The binder covered a mixed surface on its target, a GyrI-like domain-containing protein from Eubacteriales: helices bearing aromatic side chains, strands with both aromatic and acidic residues, and neighboring loops. All structures and outcomes here were computed rather than measured, so every effect on binding is a prediction.

Target sequence: MKYRVVAKEAFSVAGVRTVTEQPGGVWDIIKKDGRMQQMQRDAQGQPVTLGLCFGFDGTGRNDNMVGFVVAEEVPGYAFYTFPPSDWVVLKAEGKISDGVLYKSWQYIHGELIDRQVICQREVPTIEDYQVWNEESDYCRVEIGVAVV

Starting minibinder, 74 residues: SDPLLERFRQELAGVTSAELLWHMTRHLWWQGRRANGGNLSDADYRAINDVVAEAYRQYRQRREERRAARALQQ

Computed backbone of the complex, before any changes:
Amino acid sequence: MKYRVVAKEAFSVAGVRTVTEQPGGVWDIIKKDGRMQQMQRDAQGQPVTLGLCFGFDGTGRNDNMVGFVVAEEVPGYAFYTFPPSDWVVLKAEGKISDGVLYKSWQYIHGELIDRQVICQREVPTIEDYQVWNEESDYCRVEIGVAVV
Amino acid sequence: SDPLLERFRQELAGVTSAELLWHMTRHLWWQGRRANGGNLSDADYRAINDVVAEAYRQYRQRREERRAARALQQ
């Protein structure tokens, strides 16, 4: 499986963050609350496509954020700033039903992290949902893992 | 017994980390939604969640067993 290492400066994300056990996570909460259109307006042309995962407790709950890149804090939204870092970047692209997103995470953990090819930094992981089309069974999700 | 739910149980049984378990859960939930034409009832959601909850219980049990084994070796 192919990945690249990209150096990034510090950057910030604003969005909706909660601890949830729902598979759709924060995305489903935003849709049910009717906030997606407001978030898109507040993002001022930035795509609202970032899923940040802050952690897992082994009970099925995860601390997750859906958001957009910002230059500064936005009132009413959660806010997180990533430090400057190198990032492992891997594109999960293809049929959703083939599990390309899950297989990409399996590779990152099993072949990269567990084998100590990379050392994961203690910051959230990122999923950038560039394309997610359930009707056509196609996705393109760019996964980012900050490394030491 | 629902063949989709049985497949979920089999796929989840081999997962060894909380992060991978969560990623597999999302994948199986998306497959279940697609198999039902994009419309899952509350009962279907509960059935999938019950399978997932059992997988997390088994993961926690295996984790506790590993911790106990390491403690005995120290």

The binder's second helix made most of the contacts, running from target Phe56, Trp105 and His109, past Tyr102, to the acidic pair Glu134 and Asp137. Its third helix rested on the target loop from Gly58 to Gly60. Each trial was built on and compared with the reference, the best design up to that point.

## Trial 1: position 20

With p.Leu20Tyr, predicted binding was much weaker. Binder Leu20, in the second helix, had nestled against target Trp105, Gln106 and His109. The variant could not be placed reliably, so its contacts were unknown, but the larger, rigid ring may have crowded this site.

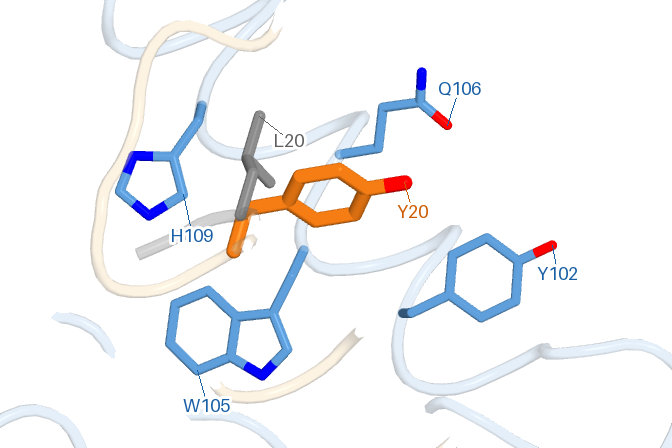
Close-up of p.Leu20Tyr, with the old side chain gray, the new one orange, and target Tyr102, Trp105, Gln106 and His109 blue. Here and below, any dashes link polar atoms that lie close in one sampled model; the discussion ignores those that don't recur across predictions.

## Trial 2: position 30

The modelled interaction got stronger with p.Trp30Tyr, which became the reference. Farther along the second helix, Trp30 had lain against target Leu101 and Trp132. Tyrosine instead met Ile96, Ser97 and Glu134 and hydrogen-bonded to Asp137. A ring tipped with a hydroxyl plausibly suited this partly hydrophobic, partly acidic patch. Elsewhere, binder Glu11 and Glu19 gained hydrogen bonds to target Tyr102 and Thr125, respectively.

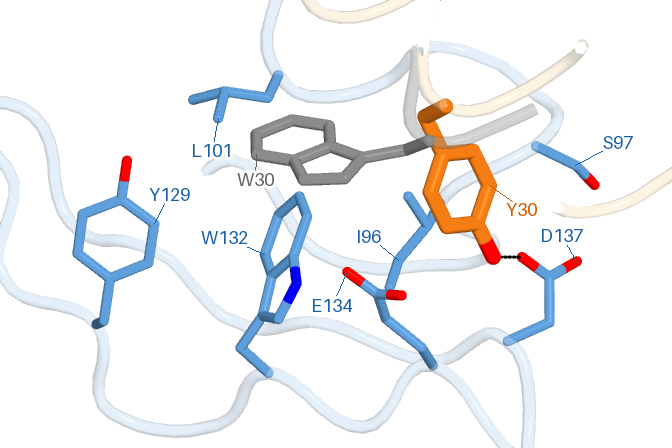
The p.Trp30Tyr site, with target Ile96, Ser97, Leu101, Trp132, Glu134 and Asp137.

## Trial 3: position 30

The substitution p.Tyr30Phe weakened predicted binding. Phenylalanine touched target Ile96 and Trp132 but gave up Ser97, Glu134 and the hydrogen bond to Asp137. Since the two side chains differ only by a hydroxyl, that group probably contributed to tyrosine's advantage.

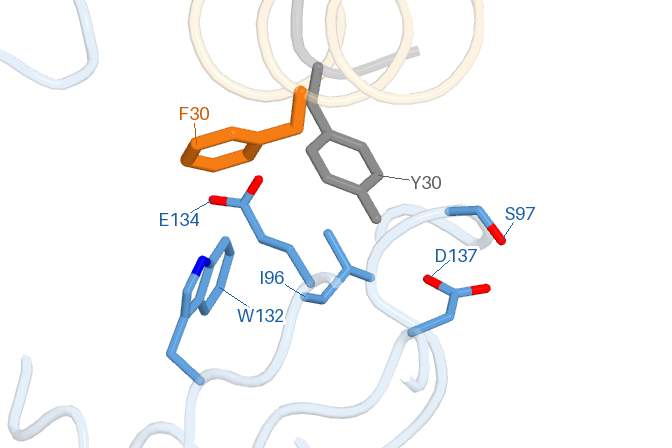
View of p.Tyr30Phe among target Ile96, Ser97, Trp132, Glu134 and Asp137.

## Trial 4: position 33

After p.Arg33Gln, the modelled interaction got weaker. Arg33, in the binder's second helix, had formed a salt bridge with target Glu134, whereas glutamine found no lasting partner. The shorter, neutral side chain presumably lacked the reach and charge to engage that carboxylate.

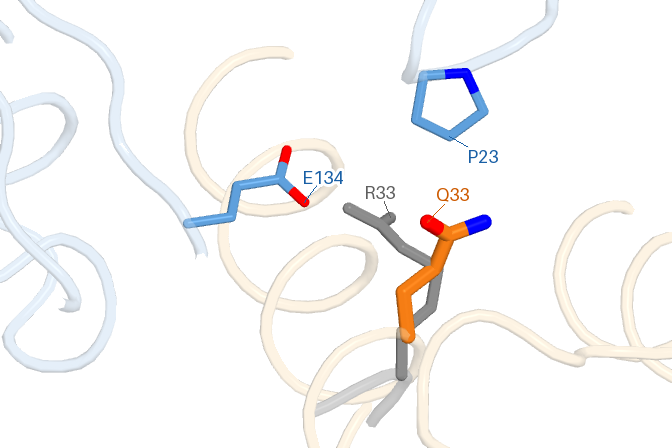
The p.Arg33Gln site, with target Pro23 and Glu134.

## Trial 5: positions 19 and 31

Predicted binding was weaker for p.Glu19Trp/p.Gln31Lys, both in the second helix. Trp19 still lay against target Phe56 and Trp105 but lost glutamate's hydrogen bonds to His109 and Thr125. Lys31 only grazed target Ser97, whose backbone had hydrogen-bonded with Gln31. Either loss of polar pairing could have mattered.

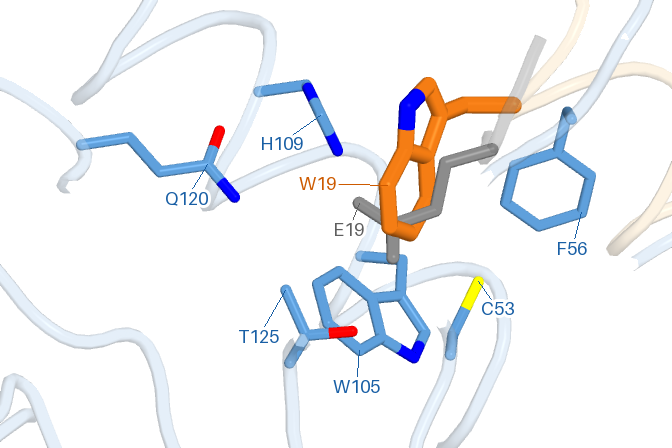
Close-up of p.Glu19Trp beside target Phe56, Trp105, His109 and Thr125.

## Trial 6: position 20

The modelled interaction got much weaker with p.Leu20Phe. Leucine had fitted against target Trp105, Gln106 and His109, but no trustworthy arrangement emerged for phenylalanine. The resemblance to the tyrosine result pointed to the aromatic ring, more than the hydroxyl, as the likely difficulty.

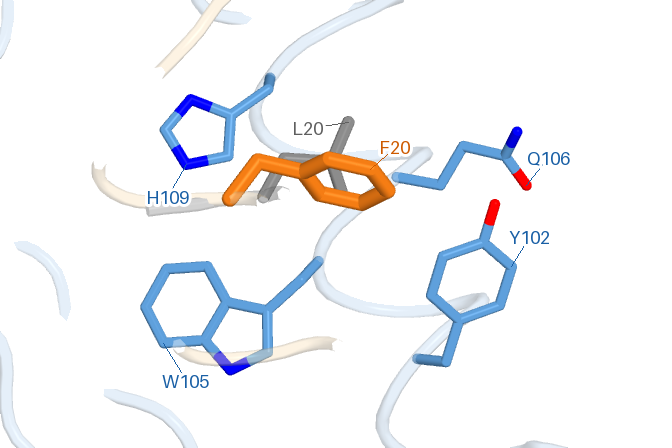
View of p.Leu20Phe with target Tyr102, Trp105, Gln106 and His109.

## Trial 7: positions 19, 34 and 59

Combining p.Glu19Asp/p.Arg34Glu/p.Tyr59Lys made predicted binding much weaker. In the reference, binder Glu19 hydrogen-bonded to target His109 and Thr125, Arg34 formed a salt bridge with target Asp137, and third-helix Tyr59 rested on target Gly58. The variant's placement was uncertain. Shortening a side chain, reversing a charge beside an acid and removing a ring were all possible causes.

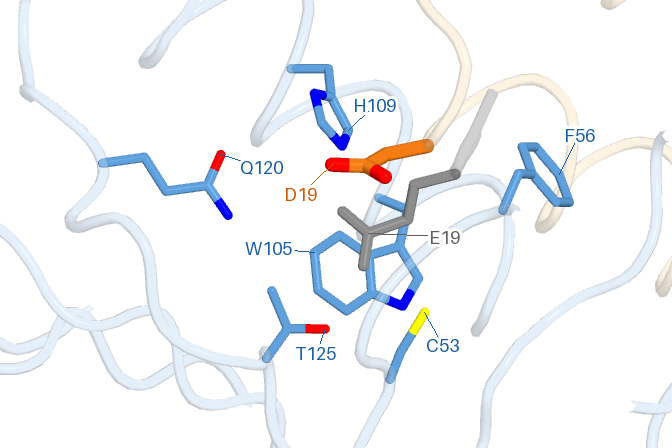
The p.Glu19Asp site, with target Phe56, Trp105, His109 and Thr125.

## Trial 8: positions 25 and 27

With p.Thr25Val/p.His27Leu, predicted binding was stronger, and both second-helix substitutions were carried forward. Position 25 had no stable target contact before or after. Leu27 kept histidine's contacts with target Ser97 and Gly99 but left Tyr102, which binder Leu20 now reached. Binder Trp22 and His23 also gained packing against target Pro23 and Leu101, respectively, although the Arg34 salt bridge disappeared. The more hydrophobic pair may have seated the helix better, but neither change was tested alone.

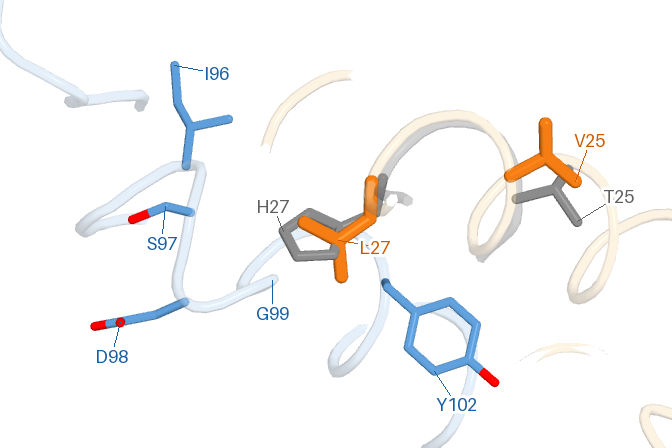
Close-up of p.Thr25Val/p.His27Leu with target Ser97, Gly99 and Tyr102.

## Trial 9: position 22

Predicted binding was essentially unchanged by p.Trp22Asn, so the reference stayed. Second-helix Trp22 had touched target Pro23, Phe56 and Asn62. Asparagine kept the first two contacts and hydrogen-bonded to Asn62, perhaps making up for the lost aromatic surface.

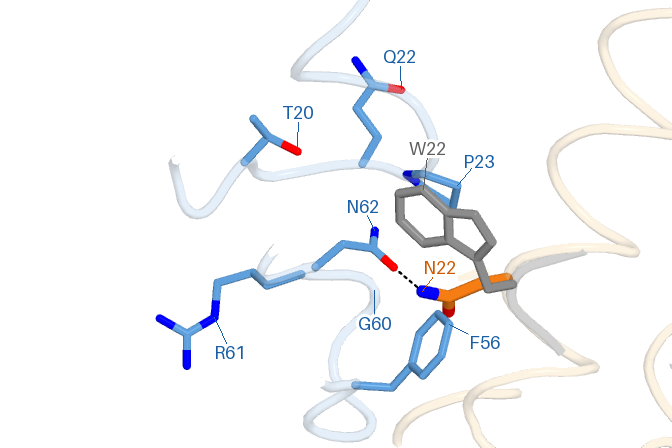
View of p.Trp22Asn beside target Pro23, Phe56 and Asn62.

## Trial 10: position 20

Repeated on the newer reference, p.Leu20Phe made the modelled interaction weaker. This time phenylalanine could be placed, and like leucine it touched target Tyr102, Trp105, Gln106 and His109. However, binder Glu19 lost its packing against Trp105, and binder His23 lost its hydrogen bond to Trp105 and its contact with Leu101. The ring seemed to fit at its neighbors' expense.

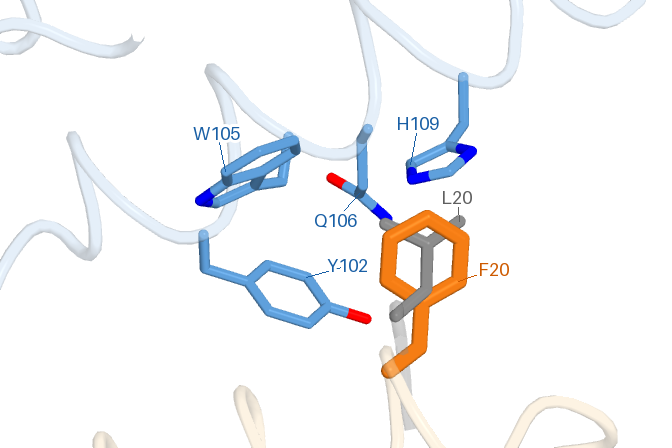
The p.Leu20Phe site, with target Tyr102, Trp105, Gln106 and His109.

## Trial 11: position 30

Much weaker predicted binding followed p.Tyr30Val. Valine retained only target Ile96, losing Ser97, Glu134 and the hydrogen bond to Asp137. It was probably too short to span the patch, and its branched shape is also less favorable in helices.

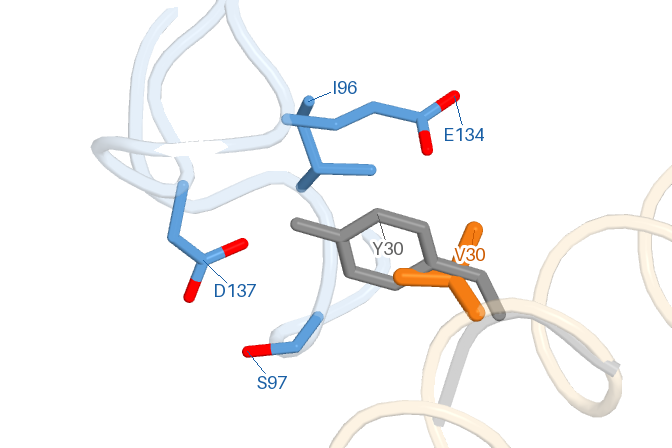
Close-up of p.Tyr30Val with target Ile96, Ser97, Glu134 and Asp137.

## Trial 12: positions 27 and 60

For p.Leu27Ser/p.Arg60His, the modelled interaction got weaker. Ser27 touched target Tyr102 in place of Ser97 and Gly99. In the third helix, His60 preserved arginine's hydrogen bond to the backbone of target Gly58 but no longer reached Thr59. Both replacements were shorter, and reduced packing at either site might have explained the result.

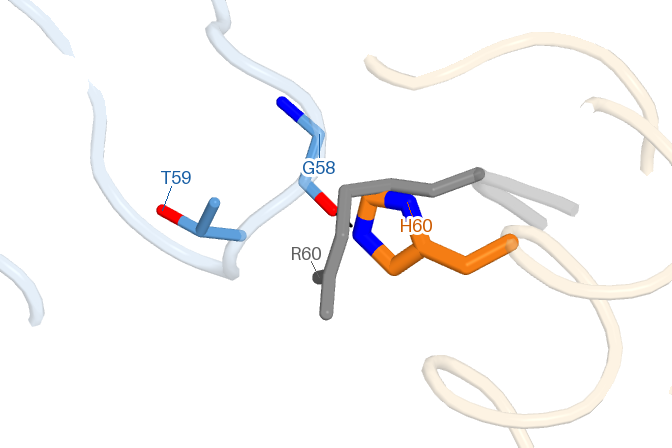
View of p.Arg60His beside target Gly58 and Thr59.

## Trial 13: positions 31 and 34

The pair p.Gln31Arg/p.Arg34Val gave weaker predicted binding. Arg31 maintained the hydrogen bond to the backbone of target Ser97. Val34 made no persistent contact, whereas Arg34 had touched target Asp137 and hydrogen-bonded to the Glu134 backbone. That loss was a plausible cause, though the trial did not isolate it.

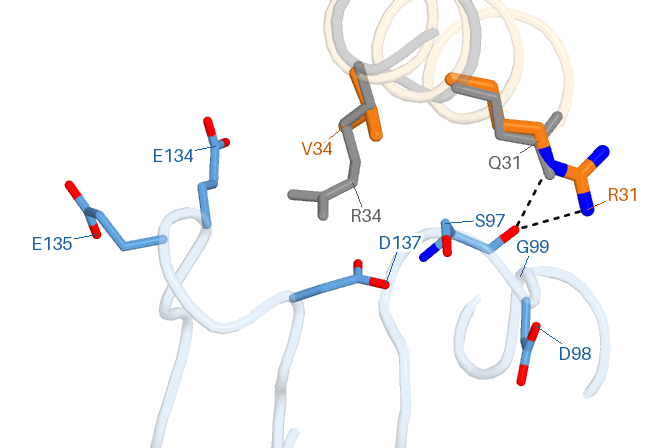
The p.Gln31Arg/p.Arg34Val sites, with target Ser97, Glu134 and Asp137.

## Trial 14: positions 22, 24 and 63

The modelled interaction got stronger with p.Trp22Asn/p.Met24Gly/p.Arg63Glu, and all three entered the reference. Asn22 kept target Pro23 and Phe56 but not Asn62. Gly24 only brushed target Tyr102, against which methionine had packed, and third-helix Glu63 lost arginine's marginal contact with target Asp57 and Gly58.

These local losses did not explain the gain. However, Glu11 in the binder's first helix now lay against target Tyr102 and hydrogen-bonded to it and to Gln106. Removing methionine may have made room, but only the asparagine had been tested alone, with little effect.

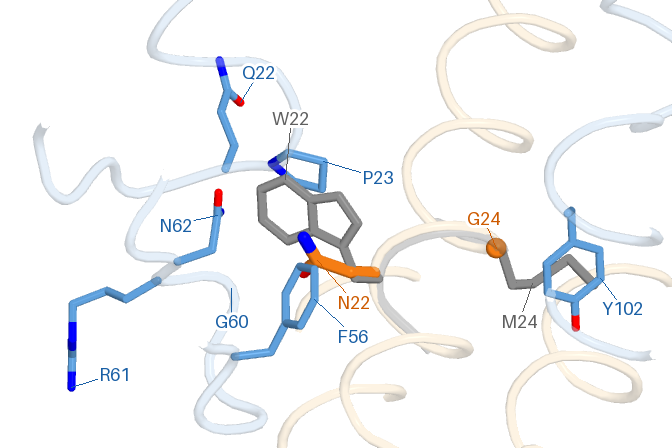
Close-up of p.Trp22Asn/p.Met24Gly with target Pro23, Phe56, Asn62 and Tyr102.

## Trial 15: position 35

Predicted binding was weaker after p.Ala35Glu. Neither side chain at this second-helix position engaged the target consistently, yet binder Glu11 lost its contacts with target Tyr102 and Gln106. The effect appeared indirect, and the contacts did not reveal how it arose.

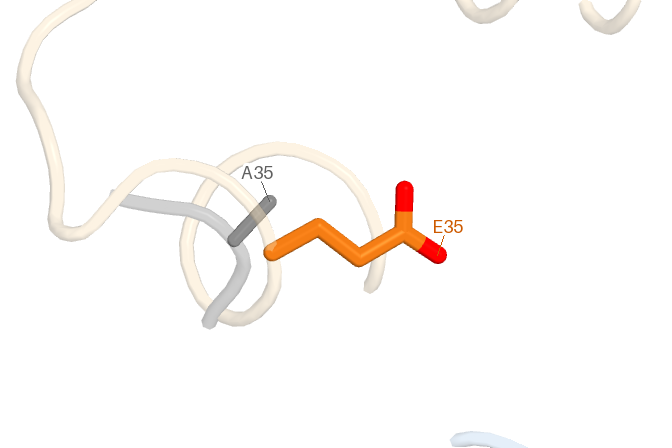
View of p.Ala35Glu, with no target residue near enough to be drawn.

## Trial 16: positions 23 and 60

With p.His23Ile/p.Arg60Tyr, the modelled interaction got much weaker. Binder His23 had sat among target Leu101, Tyr102 and Trp105, hydrogen-bonding to Trp105 and Glu127, while Arg60 had held target Gly58 and Thr59. No dependable complex emerged for the variant. Isoleucine's side chain cannot form histidine's hydrogen bonds, but either substitution could have been responsible.

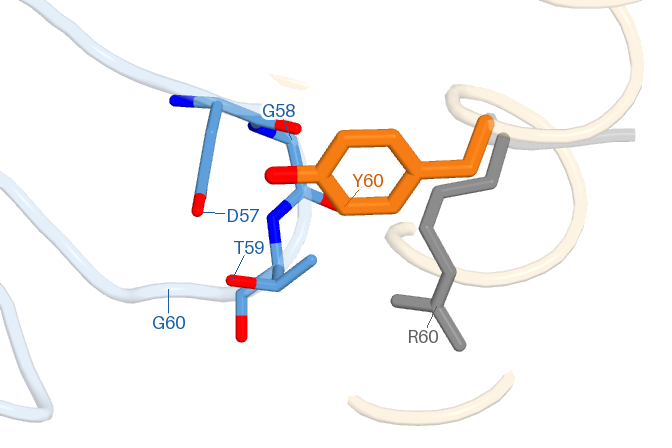
The p.Arg60Tyr site, with the variant laid onto the earlier design's pose beside target Asp57, Gly58, Thr59 and Gly60.

## The final design

The best design overall came from trial 14. It carried p.Trp22Asn/p.Met24Gly/p.Thr25Val/p.His27Leu/p.Trp30Tyr/p.Arg63Glu, its interface was modelled with confidence, and its predicted binding was much stronger than that of the starting design.

Final sequence: SDPLLERFRQELAGVTSAELLNHGVRLLWYQGRRANGGNLSDADYRAINDVVAEAYRQYRQREEERRAARALQQ

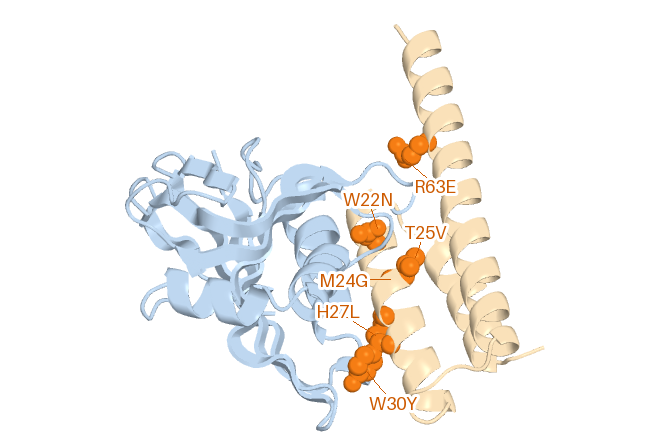
The whole final complex, with the target pale blue, the binder pale orange, and side chains that differ from the start as orange spheres.

## What the target favored

The predictions favored an interface carried by the binder's second helix. The clearest preferences were for leucine at position 20, against target Trp105 and His109; tyrosine at 30, hydrogen-bonding to target Asp137; and arginine at 33, paired with target Glu134. Position 22 accepted either tryptophan or asparagine.

Evidence from combined substitutions was less direct. It supported hydrogen-bonding side chains at binder Glu19, His23 and Gln31, the hydrophobic pair Val25 and Leu27, and a long, basic Arg34 near the target's acids. Gly24 and Glu63 were favored only as part of a set that brought binder Glu11 to target Tyr102. In the third helix, Tyr56, Tyr59 and Arg60 covered the target's Gly58 loop, though none was tested alone.

The predictions argued against aromatic rings at binder position 20, losing the hydroxyl or ring at 30, replacing the charge at 33 with glutamine, and adding glutamate at 35.